The target is cytochrome c oxidase assembly factor 6 from Selaginella moellendorffii.

Target sequence: MGSAASGDVDAKVLAAGRSACYKARDAFFQCVESSKGAATESGTVGLLYPSDCKHSRAQFEKMCRSTWVRHFDRQHCAKKRAQRMLEPETRSGPINIPQAT

Starting nanobody, numbered sequentially along the chain: EVQLVESGGGLVQPGGSLRLSCAASGVTNYDFDAGWFRQAPGKGREFVATHYDTSPGGRTNYADSVKGRFTISRDNAGNSVYLQMNSLRAEDTAVYYCLFALYRRGYPDSVRYYWGQGTQVTVSS

Predicted complex (target, then binder):
Amino acid sequence: MGSAASGDVDAKVLAAGRSACYKARDAFFQCVESSKGAATESGTVGLLYPSDCKHSRAQFEKMCRSTWVRHFDRQHCAKKRAQRMLEPETRSGPINIPQAT
Amino acid sequence: EVQLVESGGGLVQPGGSLRLSCAASGVTNYDFDAGWFRQAPGKGREFVATHYDTSPGGRTNYADSVKGRFTISRDNAGNSVYLQMNSLRAEDTAVYYCLFALYRRGYPDSVRYYWGQGTQVTVSS
């Protein structure tokens, strides 16, 4: 452990835990967005995810406290609901149409 | 208001044990991670141990100089963090500080850091 006198060292030590959580979160949700598998596995708050993402889900749950896992699951579900509400119906053309389901 | 109160310091002979406590109040709607740091006279404050409040049991990390002798733990029902210090040595003499990283419940981007006032540990024959 290197010697340090300031809160900068302290922030790095405690921030590493949050950074590990964020990295694992991103890996999981990237898997969810890119997977072609059926979303049959249960997360929290109604989130479903493909079995292809079981490993990344396990890492996400390991690295993050449960309240943050619930928060990020809820955030993802809300984003998907908002995308469906803003979509006037699938129209041909705009590539910016939100990805459904 | 968030308050951290450390206790359990004192004078102890080499080879002895002490248990430090850090009790937090005002943290009902917060998640937190915690750590212990120490500062010997004339030196910078150094890392001792961390407890990240993750899945059951949490994740812990220790400075090499204390591994196997010190154990950080957390009261599952309360808002206290402990440092069990065994096999104490003269070089463990320092003021020990607890540090909390507080997050509003479920909002990981809302961090604030709080230090305790410190508790003196003196290891002397």
């Amino acid at each position: 452990m290197g010697s340090a006198a300031s809160g900068d060292v302290d922030a790095k030590v405690l921030a590493a835990g949050r950074s590990a959580c964020y990295k694992a979160r991103d890996a999981f949700f990237q898997c969810v967005e890119s997977s072609k598998g059926a979303a049959t596995e249960s997360g929290t708050v109604g989130l479903l995810y493909p079995s292809d993402c079981k490993h990344s889900r396990a890492q996400f749950e390991k690295m993050c406290r449960s309240t943050w896992v619930r928060h990020f699951d809820r955030q993802h579900c809300a984003k998907k609901r908002a995308q469906r509400m803003l979509e006037p119906e699938t129209r041909s053309g705009p590539i910016n149409i939100p990805q459904a389901t | 208001e968030v308050q951290l109160v450390e206790s359990g310091g004192g004078l102890v002979q080499p080879g002895g044990s002490l248990r430090l406590s850090c009790a937090a109040s005002g943290v009902t709607n917060y998640d937190f991670d915690a750590g212990w740091f120490r500062q010997a006279p004339g030196k910078g404050r150094e890392f001792v141990a961390t407890h990240y409040d993750t899945s059951p049991g949490g994740r812990t990390n220790y400075a090499d100089s204390v591994k196997g002798r010190f154990t950080i733990s957390r009261d599952n029902a309360g808002n206290s963090v402990y440092l069990q210090m065994n096999s104490l040595r003269a070089e463990d003499t320092a003021v020990y500080y607890c540090l909390f990283a507080l997050y509003r419940r479920g909002y990981p981007d809302s961090v604030r850091y709080y230090w305790g006032q410190g508790t003196q540990v003196t290891v002397s024959s």

Every structure and binding effect described here is a computed prediction, not a measurement.

## Step 1: Asp33 and Pro108

Problem: What happens if the binder changes aspartate 33 to glycine and proline 108 to methionine?

Solution: Predicted affinity falls sharply, and the model cannot place the binder reliably. Asp33 formed a salt bridge with the target's Arg65, while Pro108 nestled against its Tyr22, Trp68, His71 and Phe72. Losing either the charge or the rigid ring could be responsible.

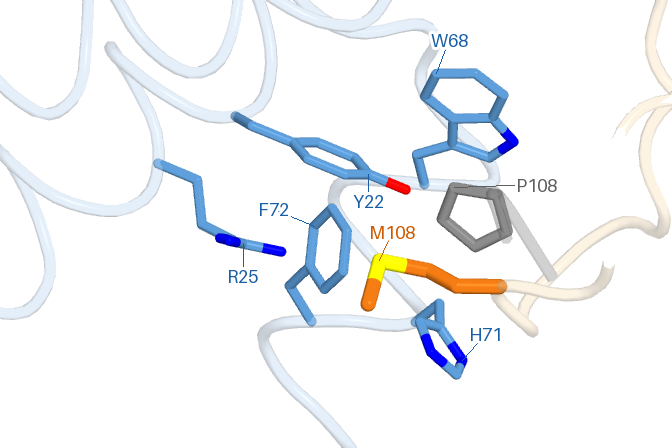
Proline 108 to methionine, overlaid on the earlier pose near Tyr22, Trp68, His71 and Phe72, with the old side chain gray, the new orange and target residues blue. Only one of the repeated predictions is pictured each time, with dashes for its possible hydrogen bonds; a bond that most other predictions lack is treated as absent in the text.

## Step 2: Phe32 and Asp53

Problem: What about phenylalanine 32 to tyrosine with aspartate 53 to serine?

Solution: Predicted affinity holds about level, so the starting design stays. The pose shifts, and binder positions 32, 33 and 53 lose their bonds to the target's Arg65. New salt bridges may compensate: binder Asp31 to Arg65, and binder Arg45 to target Asp10.

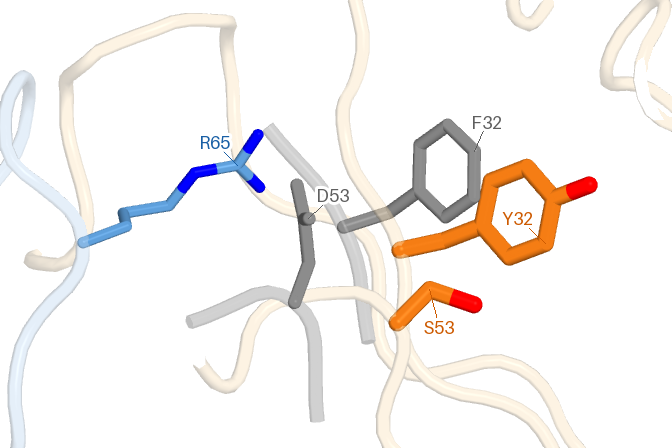
Phenylalanine 32 to tyrosine and aspartate 53 to serine, with target Arg65.

## Step 3: Arg59 and Ala101

Problem: How does the binder fare with arginine 59 to aspartate and alanine 101 to arginine?

Solution: It is less likely to bind, by the model, and its placement is uncertain. Arg59 hydrogen-bonded to the backbone of target Met63, which a short acid probably cannot do. Ala101 touched target Leu14, a greasy neighbor for a long, charged arginine.

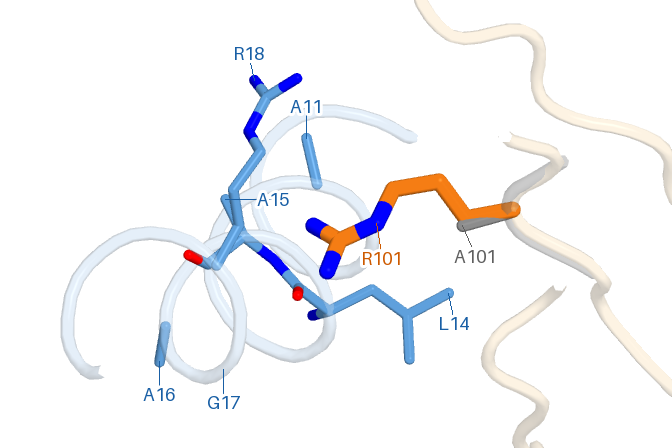
Alanine 101 to arginine, overlaid on the earlier pose near target Leu14 and Arg18.

## Step 4: Ala34 and Tyr103

Problem: What follows from alanine 34 to leucine and tyrosine 103 to arginine?

Solution: A large predicted loss, with no dependable pose. Ala34 only grazed target Leu14, while Tyr103 lay against target Arg18 and Trp68. Arginine there would put two positive charges together, though the bulkier leucine could also be at fault.

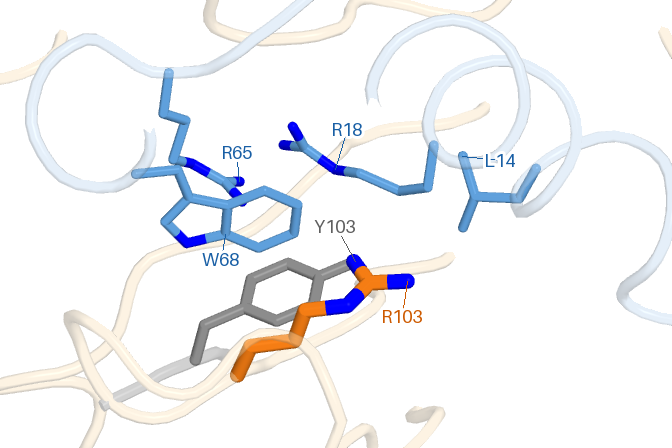
Tyrosine 103 to arginine, with target Arg18 and Trp68.

## Step 5: Tyr103 and Tyr113

Problem: Do aromatic swaps help, tyrosine 103 to tryptophan and tyrosine 113 to phenylalanine?

Solution: Predicted affinity falls steeply, and no clear pose emerges. Tryptophan may be too large against the target's Arg18 and Trp68. Tyr113, which touched target Leu14, loses its hydroxyl at the same time, so the cause is unresolved.

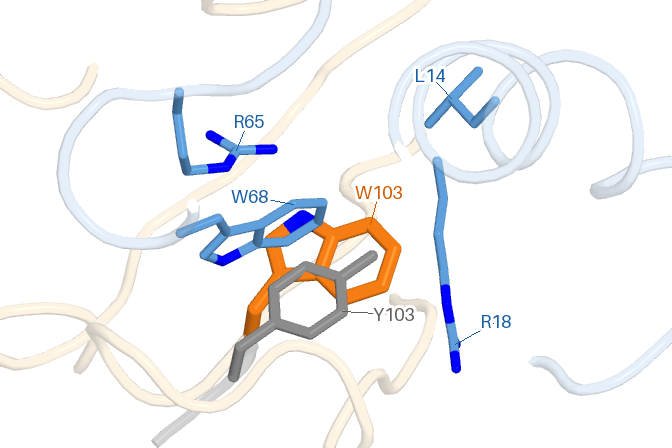
Tyrosine 103 to tryptophan, with target Arg18 and Trp68.

## Step 6: Asp33 and Ala34

Problem: What comes of aspartate 33 to tyrosine and alanine 34 to tyrosine?

Solution: By the model, the binder is far less likely to bind, and its position is unsettled. The changes remove the acid paired with target Arg65 and add rings that may crowd the space near target Leu14.

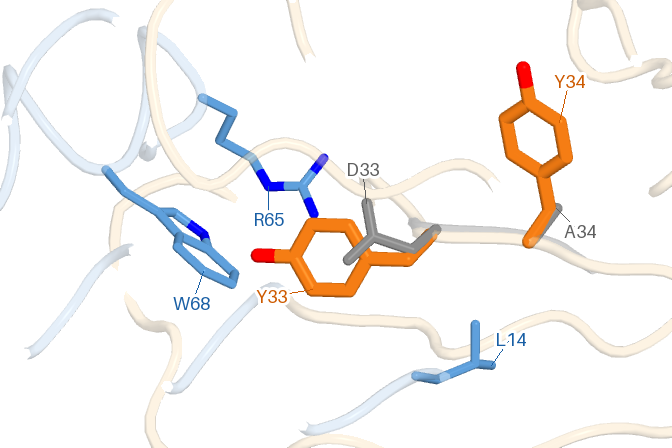
Aspartate 33 and alanine 34 to tyrosine, overlaid on the earlier pose near target Leu14 and Arg65.

## Step 7: Phe32 and Pro56

Problem: What if phenylalanine 32 to tyrosine accompanies proline 56 to lysine?

Solution: Predicted affinity rises, making this the best design so far, and both changes carry forward. Tyr32 retains the backbone hydrogen bond to target Arg65. Where proline made no lasting contact, Lys56 forms a salt bridge with target Glu61, and neighboring Ser55 gains a backbone bond to target Cys64. These additions plausibly help, although neither change is tested alone.

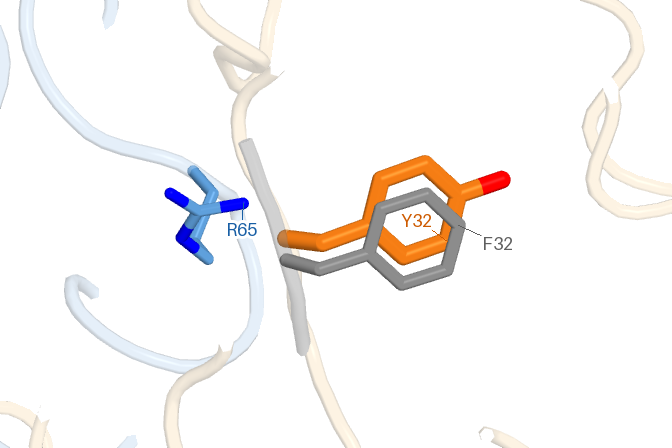
Phenylalanine 32 to tyrosine, with target Arg65.

## Step 8: Tyr52 and Tyr103

Problem: How do tyrosine 52 to threonine and tyrosine 103 to phenylalanine compare with the best design so far?

Solution: They bring a predicted loss. Phe103 preserves the contacts with target Arg18 and Trp68. Thr52 still meets target Gly17, but gives up tyrosine's contact with Leu14 and hydrogen bond to the Val13 backbone, making it the likelier cause.

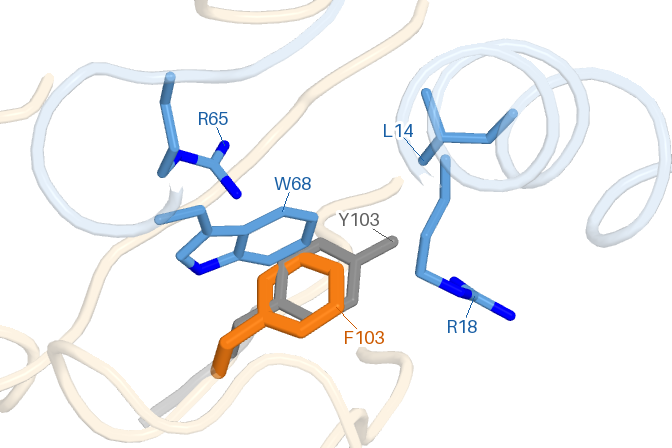
Tyrosine 103 to phenylalanine, with target Arg18 and Trp68.

## Step 9: Tyr52 and Leu99

Problem: What is the effect of tyrosine 52 to lysine and leucine 99 to asparagine?

Solution: Predicted affinity falls heavily, leaving no trustworthy pose. Both original side chains covered target Leu14, and charged or polar replacements probably suit that hydrophobic surface poorly.

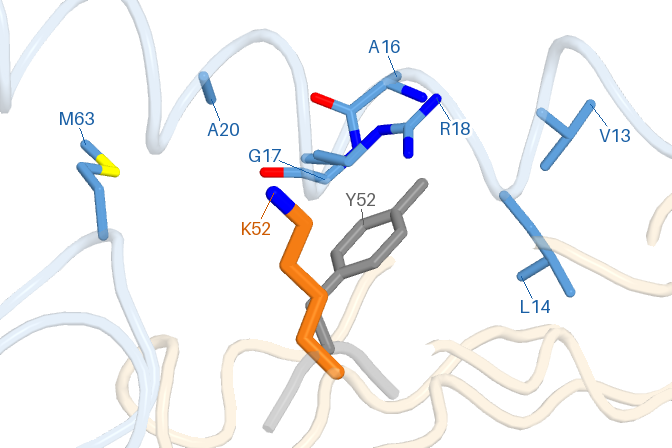
Tyrosine 52 to lysine, overlaid on the earlier pose near target Val13, Leu14 and Gly17.

## Step 10: Arg104 and Arg105

Problem: What happens with arginine 104 to proline and arginine 105 to lysine in CDR3, the third binding loop?

Solution: A large predicted gain makes this the best design so far, and both changes are kept. Direct contacts do not explain it: neither new residue steadily touches the target, and Arg105's contact with target Thr67 disappears. Binder Asp31 does gain a hydrogen bond to target Trp68, and proline may stiffen the loop in a useful shape.

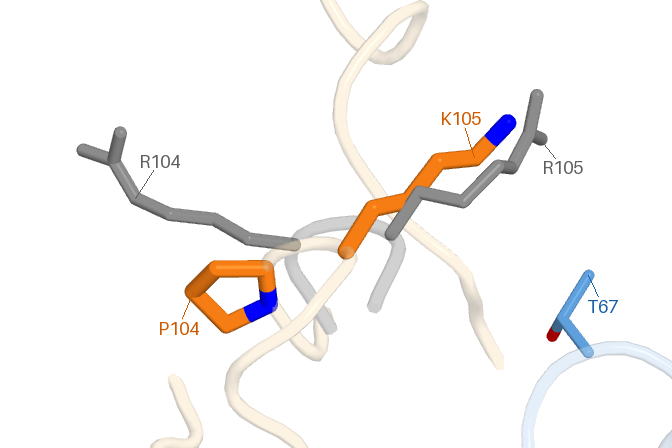
Arginine 104 to proline and arginine 105 to lysine, with target Thr67.

## Step 11: Arg59 and Asp109

Problem: What do arginine 59 to lysine and aspartate 109 to serine do?

Solution: The binder becomes much less likely to bind, by the model. Lys59 hardly reaches target Met63, and Ser109 loses the hydrogen bonds Asp109 made with target Arg18 and Tyr22. Either loss could matter.

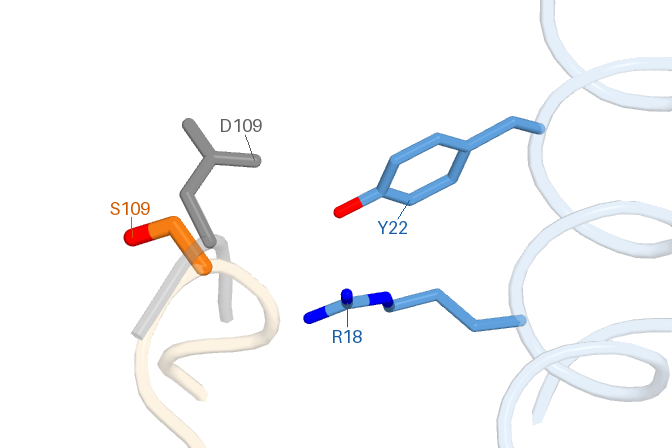
Aspartate 109 to serine, with target Arg18 and Tyr22.

## Step 12: Tyr52 and Tyr103

Problem: How about tyrosine 52 to leucine with tyrosine 103 to aspartate?

Solution: Predicted affinity falls a long way, and the pose is in doubt. Leucine cannot supply the side-chain hydrogen bond to target Val13. Aspartate might attract target Arg18, but offers no broad ring to rest against Trp68.

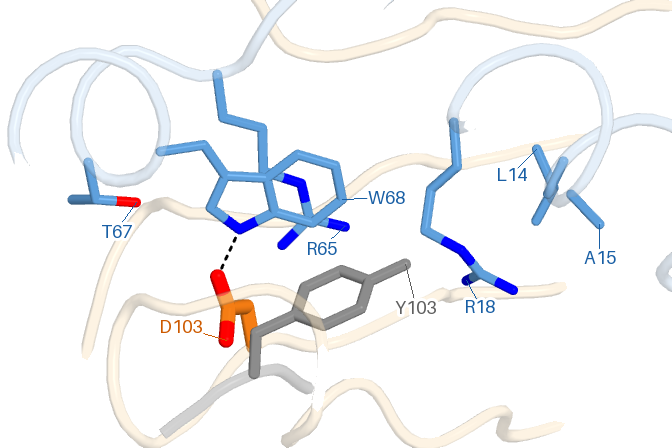
Tyrosine 103 to aspartate, with target Arg18 and Trp68.

## Step 13: Asp33 and Leu99

Problem: What results from aspartate 33 to threonine and leucine 99 to glycine?

Solution: The predicted loss is large. Thr33 hydrogen-bonds to target Arg65 but cannot form a salt bridge. Gly99 scarcely meets target Leu14, and binder Thr50 and Tyr52 leave it too. New contacts with Leu14 from Thr33 and Phe37 apparently do not compensate.

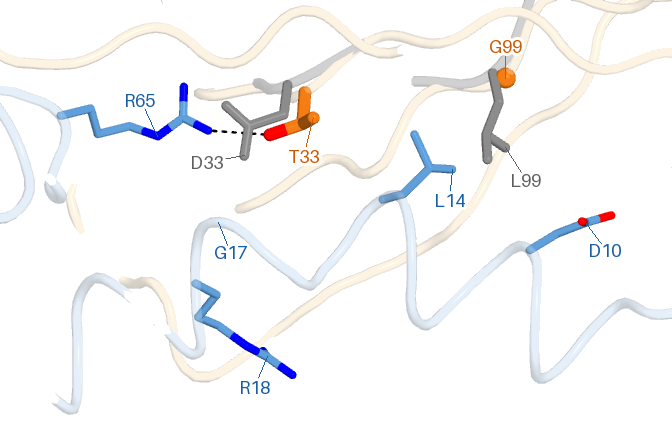
Aspartate 33 to threonine and leucine 99 to glycine, with target Leu14 and Arg65.

## Step 14: Tyr52 and Asp109

Problem: How does tyrosine 52 to alanine combine with aspartate 109 to glutamate?

Solution: Predicted affinity falls sharply. Ala52 merely brushes target Gly17, abandoning Val13, Leu14 and Ala16. Glu109 keeps its charge and a backbone bond to target Arg18 but loses its bonds to Tyr22, so length may matter here.

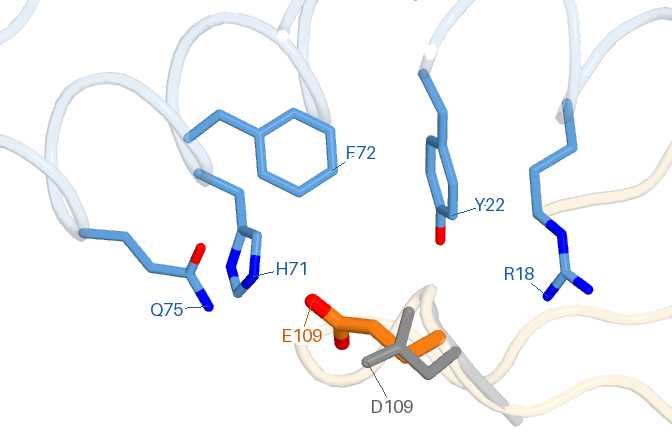
Aspartate 109 to glutamate, with target Arg18 and Tyr22.

## Step 15: Tyr32 and Pro104

Problem: What if we take tyrosine 32 to phenylalanine and proline 104 to tyrosine?

Solution: Binding is far less likely, by the model. Position 32 keeps its backbone bond to target Arg65, and position 104 still makes no stable contact. Elsewhere, binder Asp31 and Asp109 lose bonds to target Trp68 and Arg18, respectively, hinting at altered loop shape.

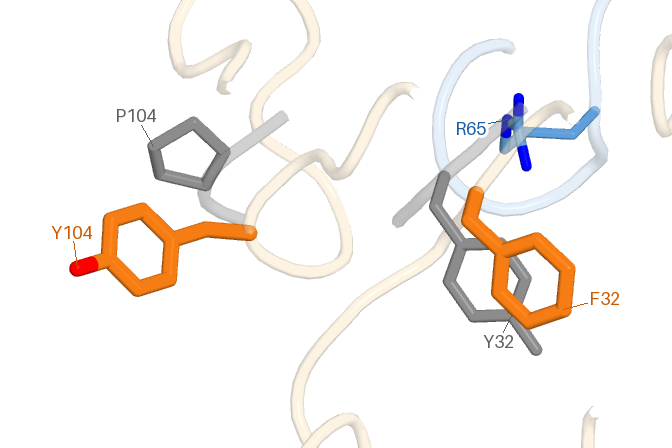
Tyrosine 32 to phenylalanine and proline 104 to tyrosine, with target Arg65.

## Step 16: Tyr32 and Asp53

Problem: And tyrosine 32 to phenylalanine with aspartate 53 to lysine?

Solution: The pair gives a large predicted loss. Lys53 still touches target Arg65, but a salt bridge has become a meeting of like charges. Phe32 keeps its backbone bond, yet it also featured in the previous loss and may contribute.

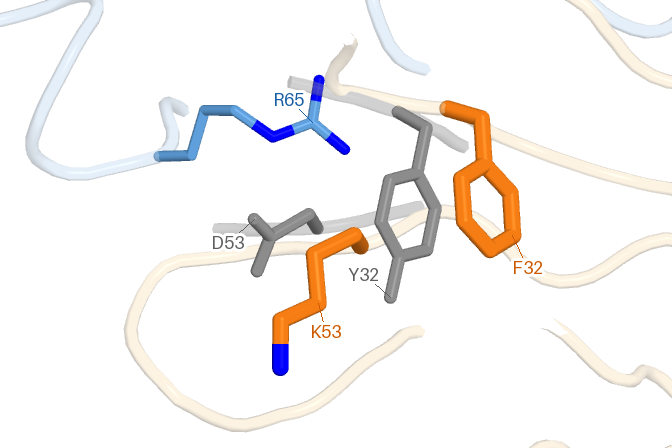
Tyrosine 32 to phenylalanine and aspartate 53 to lysine, with target Arg65.

## Step 17: Asp31 and Ala101

Problem: What comes of aspartate 31 to glutamine and alanine 101 to phenylalanine?

Solution: Predicted affinity falls steeply, without a reliable pose. Asp31 hydrogen-bonded to target Thr67 and Trp68, an arrangement the longer, neutral glutamine may disrupt. Phenylalanine may not fit where alanine met target Leu14.

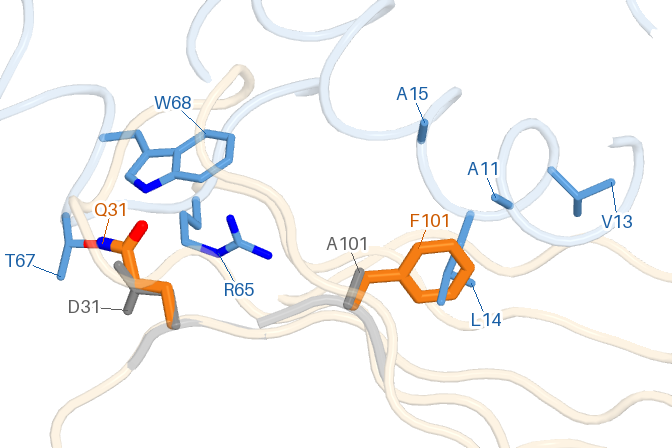
Aspartate 31 to glutamine and alanine 101 to phenylalanine, overlaid on the earlier pose near target Leu14, Thr67 and Trp68.

## What this target wants

The best design overall comes from step 10 and carries Tyr32, Lys56, Pro104 and Lys105. Its predicted affinity is far above the starting design's, and its interface is confidently modelled, though Lys56's salt bridge no longer appears.

Final sequence: EVQLVESGGGLVQPGGSLRLSCAASGVTNYDYDAGWFRQAPGKGREFVATHYDTSKGGRTNYADSVKGRFTISRDNAGNSVYLQMNSLRAEDTAVYYCLFALYPKGYPDSVRYYWGQGTQVTVSS

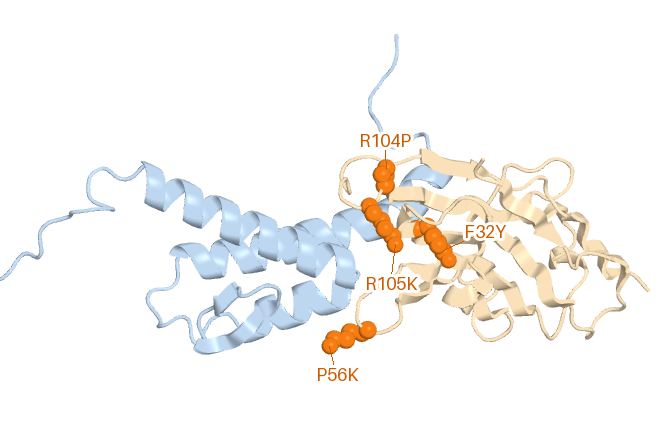
The final complex, with the target pale blue, the binder pale orange and changed side chains as orange spheres.

Because changes came in pairs, single-position lessons are inferences. The predictions favor binder acids at 31, 33 and 53 around the target's Arg65, Thr67 and Trp68. They favor covering target Val13 and Leu14 with Phe37, Phe47, Tyr52, Leu99 and a small Ala101, and meeting target Met63 with Arg59. Against target Arg18, Tyr22 and Trp68, they favor Tyr103, Pro108 and Asp109, with Pro104 and Lys105 possibly shaping the loop.

The predictions argue against added positive charge beside the target's Arg18 or Arg65, bulk at binder positions 34 and 101, small or polar residues at 99, and replacing either Tyr52 or Tyr103.